# Antibody variants against an actinomycete methyltransferase-type DNA-binding domain

The target is a protein from Actinomycetes that contains a methylated-DNA-[protein]-cysteine S-methyltransferase DNA-binding domain.

Target sequence: MDEELHEMIREVVRSIPRGRVATYGDVADLSRAPSPRLVGHVLNQDGHDLPWHRVLRANGTCAPHIADTQHQLLREEGVAVADGKIDLRTYRWEDAVTEKAEEPPGLW

Its site combines helical residues, including Y24, D29, R37, H41 and N44, with loop segments at R32–S35, R57–A58 and A63–I66. The binder is an antibody Fv, numbered sequentially along each chain.

Starting design: VH: EVQLVQSGAEVKKPGASVKVSCKASGYTFTKLNMHWVRQAPGQGLEWIGGINPKFGTTFYRRKFQGRVTMTADTSTSTVYMELSSLRSEDTAVYYCARGGEDDDAFDYWGQGTLVTVSS VL: DVQVTQSPSSLSASVGDRVTITCRSSESVFDPFLGNLLSWYLHKPGKAPQLLIYEASTRASGVPDRFSGSGSGTDFTLTISSLQPEDFATYYCQQTLFDPFTFGQGTKVEIK

A model of the two together, with the target as the first chain:
Amino acid sequence: MDEELHEMIREVVRSIPRGRVATYGDVADLSRAPSPRLVGHVLNQDGHDLPWHRVLRANGTCAPHIADTQHQLLREEGVAVADGKIDLRTYRWEDAVTEKAEEPPGLW
Amino acid sequence: EVQLVQSGAEVKKPGASVKVSCKASGYTFTKLNMHWVRQAPGQGLEWIGGINPKFGTTFYRRKFQGRVTMTADTSTSTVYMELSSLRSEDTAVYYCARGGEDDDAFDYWGQGTLVTVSS
Amino acid sequence: DVQVTQSPSSLSASVGDRVTITCRSSESVFDPFLGNLLSWYLHKPGKAPQLLIYEASTRASGVPDRFSGSGSGTDFTLTISSLQPEDFATYYCQQTLFDPFTFGQGTKVEIK
């Protein structure tokens, strides 16, 4: 993976405010990653110092392996979790829904 | 209703190029990636690559790198795949397939375009 | 490339039978953040493939509940609890964790 793209993904995740969430697709759009999958890879390799708990699947759920921890961390930030889902209409980060493109890293 | 409508069948000679179109409707074209998958006669499915139509960024399977070009035209909601230096083994049905919101599966597929490469 | 191998390559079954198809990947397709990135498709000649299951066990919209997916890591199973006439087709699994995305070789489910 391009080091510039890797660092852009990290910076986007770091920027998600406390009490707000973004999807893997949102982070990919803001960092101009070609796929949400790359966001997951960055979090797995190098996400321990990031608010990874604020990044969700598109349907507002978490991967089963991390779900309990992620839900606990989100609840501590005032994010409601109901039936394993976060309501994206309520909690989605406003910058994640903008139609304007960020400065692109350019490659996948 | 999501629809992906592809261009018609093509017959090409070895060494030529082919350009297949895929027109999307029923969703916001720029929100989701588009992928291309082919199936040669009697064979399984083979992923070729994909494009992010919002930024025009592409990602190709390495064996096709240098022969394939994917482009997107947001004004017509259409993705194109061009394959050059055609060989007889490129004879296949070519599908466009939409990536879901997490881009981890292909939820809607075009009807397929048969490309025949023969001398 | 991550290889994905299906078993069996073909099978014959009757309407009402329980059918099980397995998929094994050469490397784990589990990611702690993304989950198990393994999907299942149904493909009939002359038609486009149809997504059945994604993320190992999630049914796609409109897919009947007789289709279920299970498994984790390297070993996955598609189960059809009671085979229907429209289910005679070729089934493919696909991993999408690693570039390139790869499909299994297919499992043809035939009548009788």
């Amino acid at each position: 993976m391009d080091e510039e793209l890797h660092e852009m993904i990290r910076e986007v995740v770091r920027s998600i405010p406390r009490g707000r969430v973004a999807t893997y697709g949102d982070v990919a759009d803001l960092s101009r990653a070609p796929s949400p999958r790359l966001v997951g890879h960055v979090l797995n390799q190098d996400g321990h110092d990031l608010p990874w708990h604020r990044v969700l699947r598109a349907n507002g759920t978490c991967a089963p392996h991390i779900a309990d921890t992620q839900h606990q961390l989100l609840r501590e930030e005032g994010v409601a979790v109901a039936d394993g889902k976060i309501d994206l209409r309520t909690y989605r980060w406003e910058d994640a829904v903008t139609e304007k493109a960020e400065e692109p890293p350019g490659l996948w | 209703e999501v629809q992906l409508v592809q261009s018609g069948a093509e017959v090409k000679k070895p060494g030529a190029s082919v350009k297949v179109s895929c027109k999307a409707s029923g969703y916001t074209f720029t929100k989701l990636n588009m992928h291309w998958v082919r199936q040669a006669p009697g064979q399984g499915l083979e992923w070729i690559g994909g494009i992010n139509p919002k930024f025009g960024t592409t990602f190709y399977r390495r064996k096709f790198q240098g022969r394939v070009t994917m482009t997107a035209d947001t004004s017509t909601s259409t993705v194109y795949m061009e394959l050059s230096s055609l060989r007889s083994e490129d004879t296949a049905v070519y599908y466009c397939a939409r990536g879901g919101e997490d881009d981890d599966a292909f939820d809607y597929w075009g009807q397929g375009t048969l490309v025949t490469v023969s001398s | 490339d991550v290889q994905v191998t299906q078993s069996p390559s073909s099978l014959s079954a009757s309407v009402g039978d329980r059918v099980t198809i397995t998929c094994r990947s050469s490397e784990s397709v589990f990611d702690p953040f993304l989950g198990n990135l393994l999907s299942w498709y149904l493909h009939k000649p002359g038609k486009a493939p149809q997504l059945l299951i994604y993320e190992a066990s999630t049914r796609a919209s409109g897919v009947p509940d007789r289709f279920s997916g299970s498994g984790s890591g390297t070993d996955f199973t598609l189960t059809i609890s009671s085979l229907q006439p429209e289910d005679f087709a070729t089934y493919y699994c696909q991993q999408t964790l690693f570039d390139p995305f790869t499909f299994g070789q297919g499992t043809k489910v035939e009548i009788k």

All structures and binding outcomes are computed predictions, with no experiments behind them.

## 1. Light-chain G35N

With G35N in CDR-L1, predicted affinity improves. The glycine only grazes target R57 and A63, whereas asparagine rests against target P64. Heavy-chain T57 also gains contact with target P34. A side chain here probably fills space beside the target loop, and the mutation is carried forward.

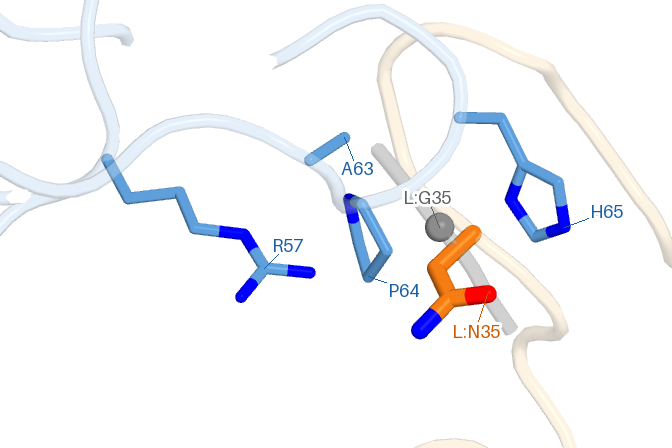
Light-chain G35N, with the old residue in gray, the new one in orange and target R57, A63, P64 and H65 in blue. Dashes in these pictures mark polar contacts in a single prediction; the text goes by what most predictions agree on, which may be fewer bonds.

## 2. Heavy-chain N52L

The N52L mutation in CDR-H2 is predicted to be detrimental. Both residues merely brush target A33 and P34. Elsewhere, heavy-chain F55 leaves target D29, while light-chain L37 gains contact with target R37. Leucine may unsettle its own loop, although its direct contacts explain little. N52 stays.

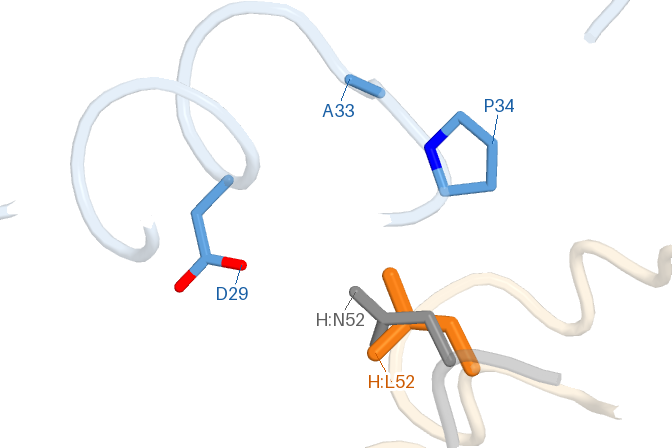
Heavy-chain N52L with target D29, A33 and P34.

## 3. Heavy-chain E101Y and light-chain P32I

Compared with the best design so far, the mutant combining E101Y in CDR-H3 and P32I in CDR-L1 is predicted to bind more weakly. Tyrosine keeps the glutamate's contact with target A58, but isoleucine trades the proline's contact with target N44 for I66. Light-chain F33 loses its backbone hydrogen bond to target Y24. Neither mutation can be blamed alone, and both are dropped.

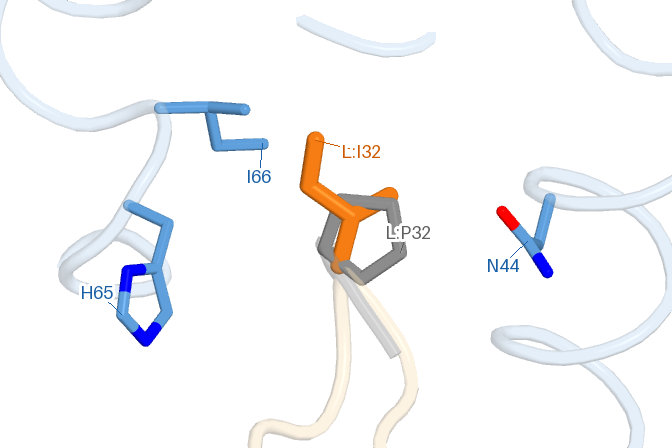
Light-chain P32I with target N44, H65 and I66.

## 4. Light-chain P32W

The P32W mutant is expected to bind far less tightly than the best design so far. Tryptophan leaves target N44 to lie against H65 and I66, and its backbone hydrogen-bonds to H65. Meanwhile, light-chain D31 loses its hydrogen bond to target N44, and light-chain L97 loses its hold on target H41. The compact, rigid proline may keep CDR-L1 seated on the helix, and it is retained.

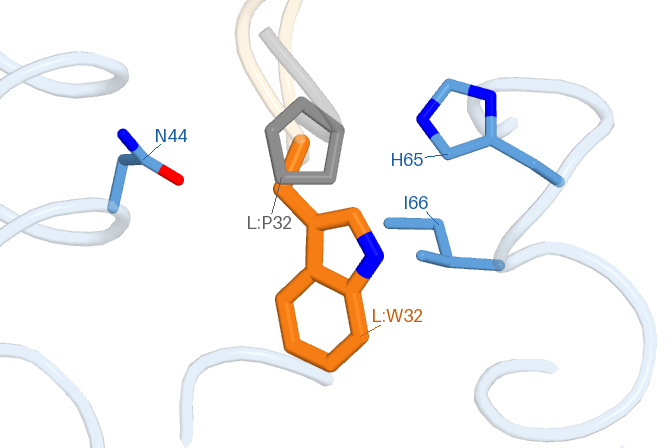
Light-chain P32W with target N44, H65 and I66.

## 5. Light-chain L34V

Introduced into CDR-L1, L34V greatly loosens predicted binding. Leucine sits against target R37 and G40, while valine only skims R57 and A63. A glycine leaves room on a helix surface, and valine is probably too short to fill it. L34 stays.

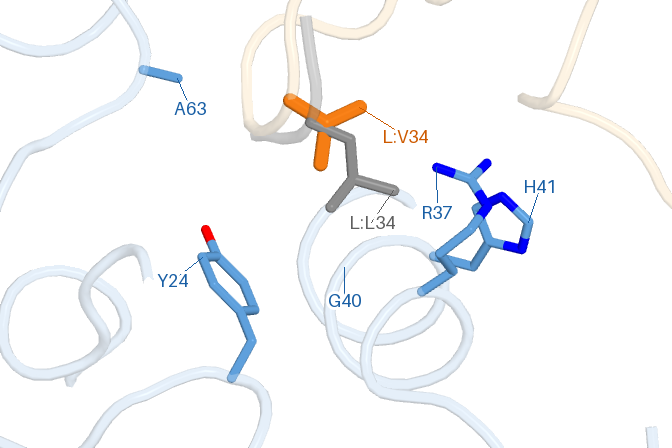
Light-chain L34V with target Y24, R37, G40, H41 and A63.

## 6. Heavy-chain F55E and light-chain F30Y

With F55E in CDR-H2 and F30Y in CDR-L1, predicted affinity worsens sharply. Heavy-chain F55 lies against target D29 and R32. Glutamate forms a salt bridge with R32 but brings its negative charge close to D29. The new tyrosine keeps contact with target H65, yet light-chain F33 loses its backbone bond to target Y24, and light-chain L97 releases target H41. Charge repulsion may contribute, though the mutations are not tested separately. Neither is kept.

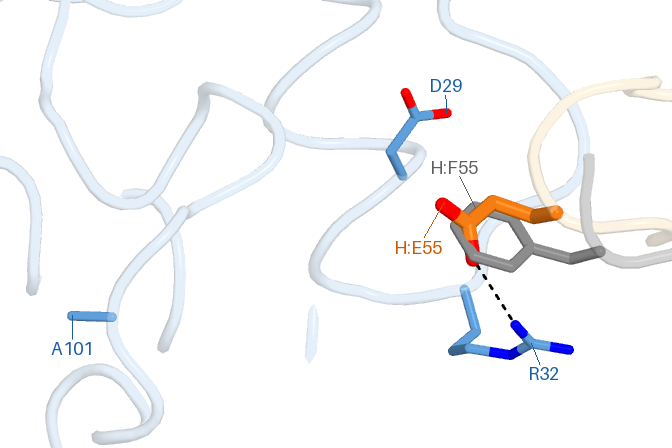
Heavy-chain F55E with target D29, R32 and A101.

## 7. Light-chain E55Y

The E55Y mutation in CDR-L2 is predicted to be strongly detrimental. Glutamate forms a salt bridge with target R57, which the neutral tyrosine hardly contacts. Heavy-chain K54 also loses its salt bridge to target D29, and light-chain D31 parts from target N44. The lost charge pairing is a likely cause, and E55 stays.

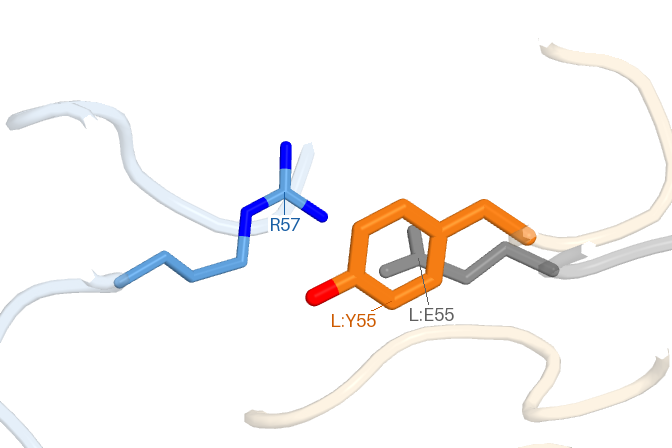
Light-chain E55Y with target R57.

## 8. Heavy-chain L32F

Against the best design so far, the CDR-H1 mutant L32F is predicted to bind more tightly. Neither side chain makes lasting contact with the target, and heavy-chain T57 loses contact with target P34, so the contacts do not explain the gain. The mutation is carried forward alongside light-chain G35N.

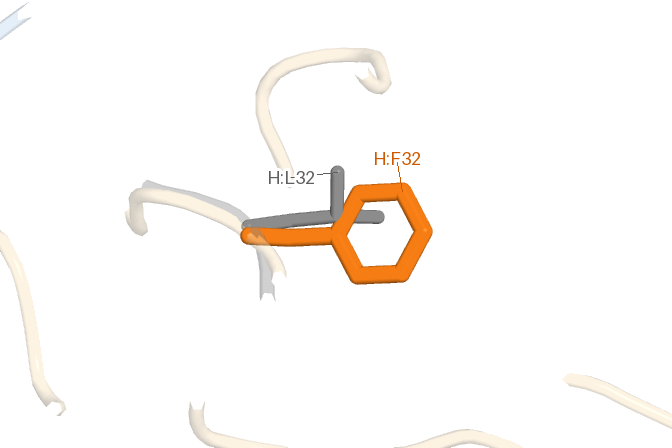
Heavy-chain L32F, with no target residue near enough to draw.

## 9. Light-chain E55W

The E55W mutant is expected to bind less tightly than the best design so far. Tryptophan lies against target R57 but cannot replace the salt bridge, and light-chain N35 loses contact with target P64. Together with E55Y, this suggests that R57 is better matched here by a negative charge than by a ring. E55 is retained.

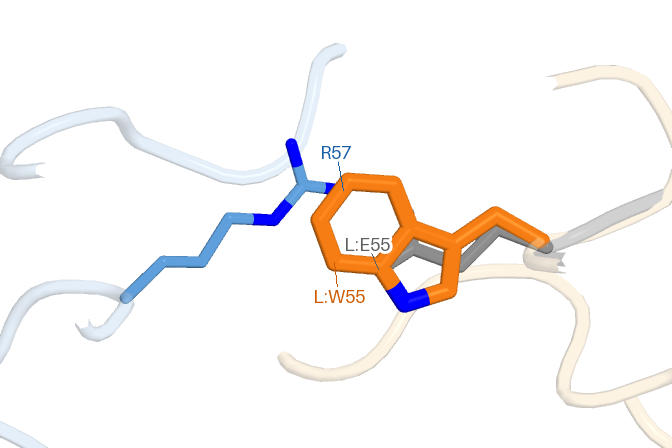
Light-chain E55W with target R57.

## 10. Light-chain P32E

Placed in the best design so far, P32E loosens predicted binding. Proline's packing against target N44 gives way to glancing contacts with N44, A63 and I66. Added packing by heavy-chain T57 on target P34 and light-chain F33 on target Y24 does not compensate. Every replacement for this proline weakens its N44 contact, consistent with a role in positioning the loop. P32 stays.

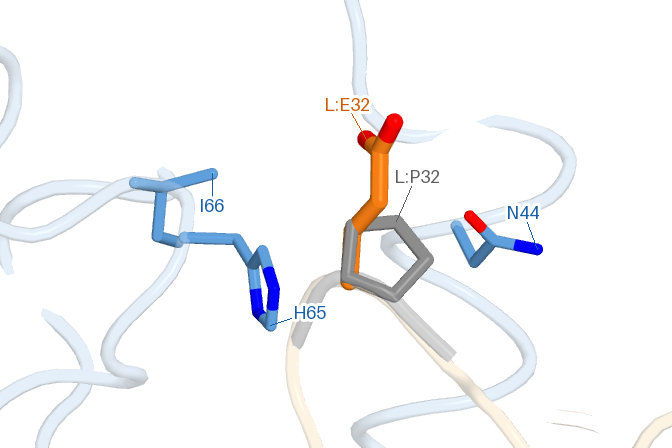
Light-chain P32E with target N44, H65 and I66.

## 11. Light-chain L97D

With L97D in CDR-L3, predicted affinity worsens. The backbone hydrogen bonds to target R37 and H41 persist, but packing against H41 is exchanged for a side-chain hydrogen bond. That bond may not repay the lost nonpolar contact and the cost of stripping water from a carboxylate. L97 stays.

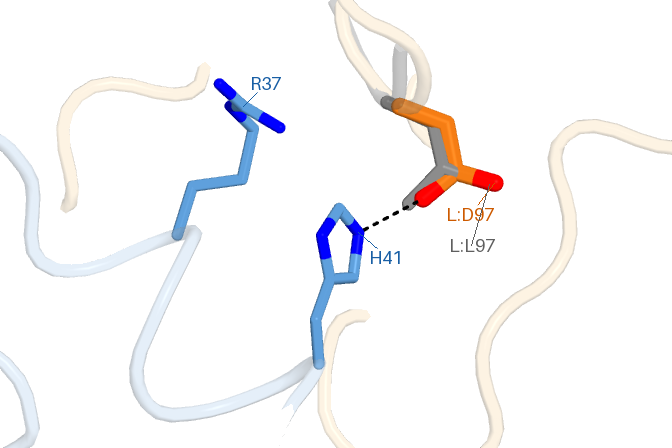
Light-chain L97D with target R37 and H41.

## 12. Heavy-chain K54R

The K54R mutation in CDR-H2 is predicted to be of little consequence. Arginine preserves the salt bridge to target D29, hydrogen-bonds to the backbone of target E99 and K100, and rests against K100. These additions lie near the target's C-terminus, where flexibility may limit their value. K54 is retained.

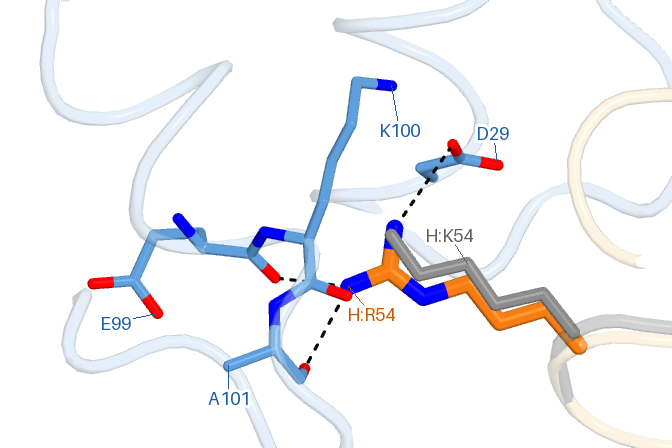
Heavy-chain K54R with target D29, E99, K100 and A101.

## 13. Heavy-chain D103F and light-chain T96Y

Relative to the best design so far, the mutant pairing D103F in CDR-H3 with T96Y in CDR-L3 is predicted to bind more tightly. Phenylalanine gives up the aspartate's hydrogen bond to target S35, keeps contact with P36 and extends to Y24 and R57. Tyrosine, like threonine, only grazes target R37.

Heavy-chain N52 gains a hydrogen bond to the backbone of target P34, heavy-chain T57 returns to that proline, and the backbone of light-chain L34 bonds to target R57. Broader aromatic packing is a plausible explanation, but neither mutation is isolated. Both are carried forward.

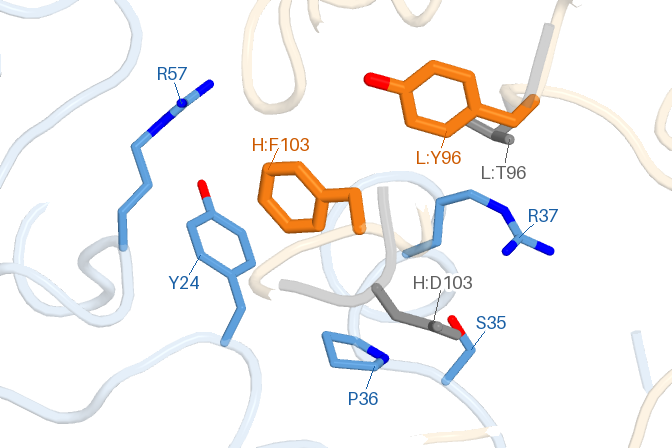
Heavy-chain D103F and light-chain T96Y with target Y24, S35, P36, R37 and R57.

## 14. Light-chain F33Y

The CDR-L1 mutant F33Y is expected to bind about as well as the best design so far. Either ring nestles among target L43, N44, W52 and I66, although the mutant lacks the backbone hydrogen bond to target Y24. Ring packing appears to matter more than that bond. F33 stays.

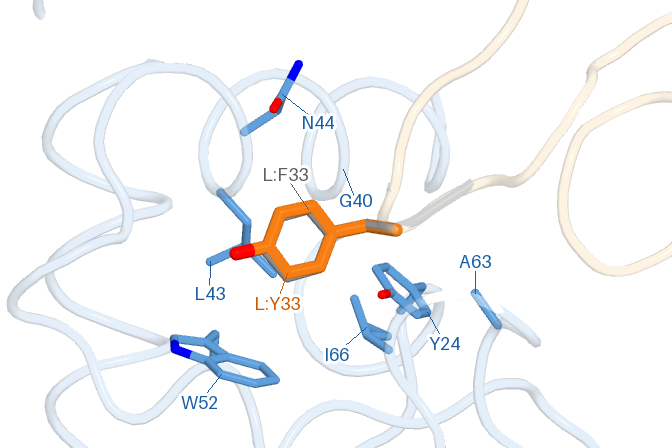
Light-chain F33Y with target Y24, L43, N44, W52 and I66.

## 15. Light-chain L97F and F101E

Introduced together into CDR-L3, L97F and F101E loosen predicted binding. The new phenylalanine preserves the leucine's contacts, and glutamate stays against target R37 while adding a salt bridge to it. Heavy-chain D104 gains a hydrogen bond to target S35, and light-chain L34 reaches target H41. However, heavy-chain N52 releases target P34, and light-chain D31 loses its hydrogen bond to target N44. These losses may outweigh the gains, but cannot be assigned to either mutation. Both are dropped.

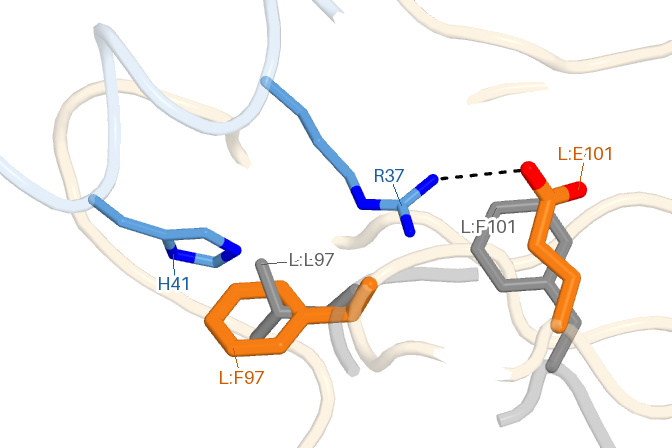
Light-chain L97F and F101E with target R37 and H41.

## Final design and target preferences

The best design overall is mutant 13, which carries heavy-chain L32F and D103F with light-chain G35N and T96Y. It is predicted to bind far better than the starting design, and its interface is modelled with confidence.

Final design: VH: EVQLVQSGAEVKKPGASVKVSCKASGYTFTKFNMHWVRQAPGQGLEWIGGINPKFGTTFYRRKFQGRVTMTADTSTSTVYMELSSLRSEDTAVYYCARGGEDFDAFDYWGQGTLVTVSS VL: DVQVTQSPSSLSASVGDRVTITCRSSESVFDPFLNNLLSWYLHKPGKAPQLLIYEASTRASGVPDRFSGSGSGTDFTLTISSLQPEDFATYYCQQYLFDPFTFGQGTKVEIK

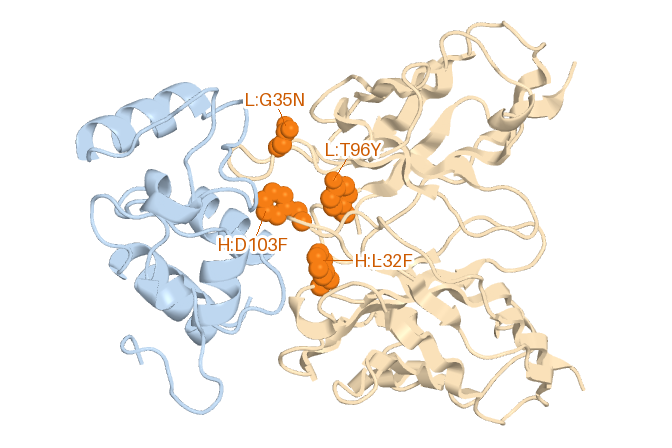
The final complex, with the target in pale blue, the binder in pale orange and side chains that differ from the start as orange spheres.

On the light chain, the predictions favor close nonpolar packing along the target's helical surface: P32 against N44, a ring at position 33 among L43, W52 and I66, L34 over R37 and G40, and L97 against H41. Polar residues suit the neighboring target loops, with light-chain N35 beside P64 and light-chain E55 paired with R57.

On the heavy chain, they favor N52 beside target P34, lysine or arginine at position 54 opposite target D29, and F32 outside the direct interface. Heavy-chain F55 against target D29 and R32, heavy-chain F103 against target Y24, P36 and R57, and light-chain Y96 and F101 near target R37 are supported only by paired mutations.

The predictions argue against replacing light-chain P32, shortening light-chain L34, exchanging light-chain E55 for a ring or putting aspartate at light-chain position 97. More tentatively, they disfavor an acid beside target D29. An added hydrogen bond or salt bridge is not enough to improve predicted binding when existing contacts with target H41 or N44 are lost.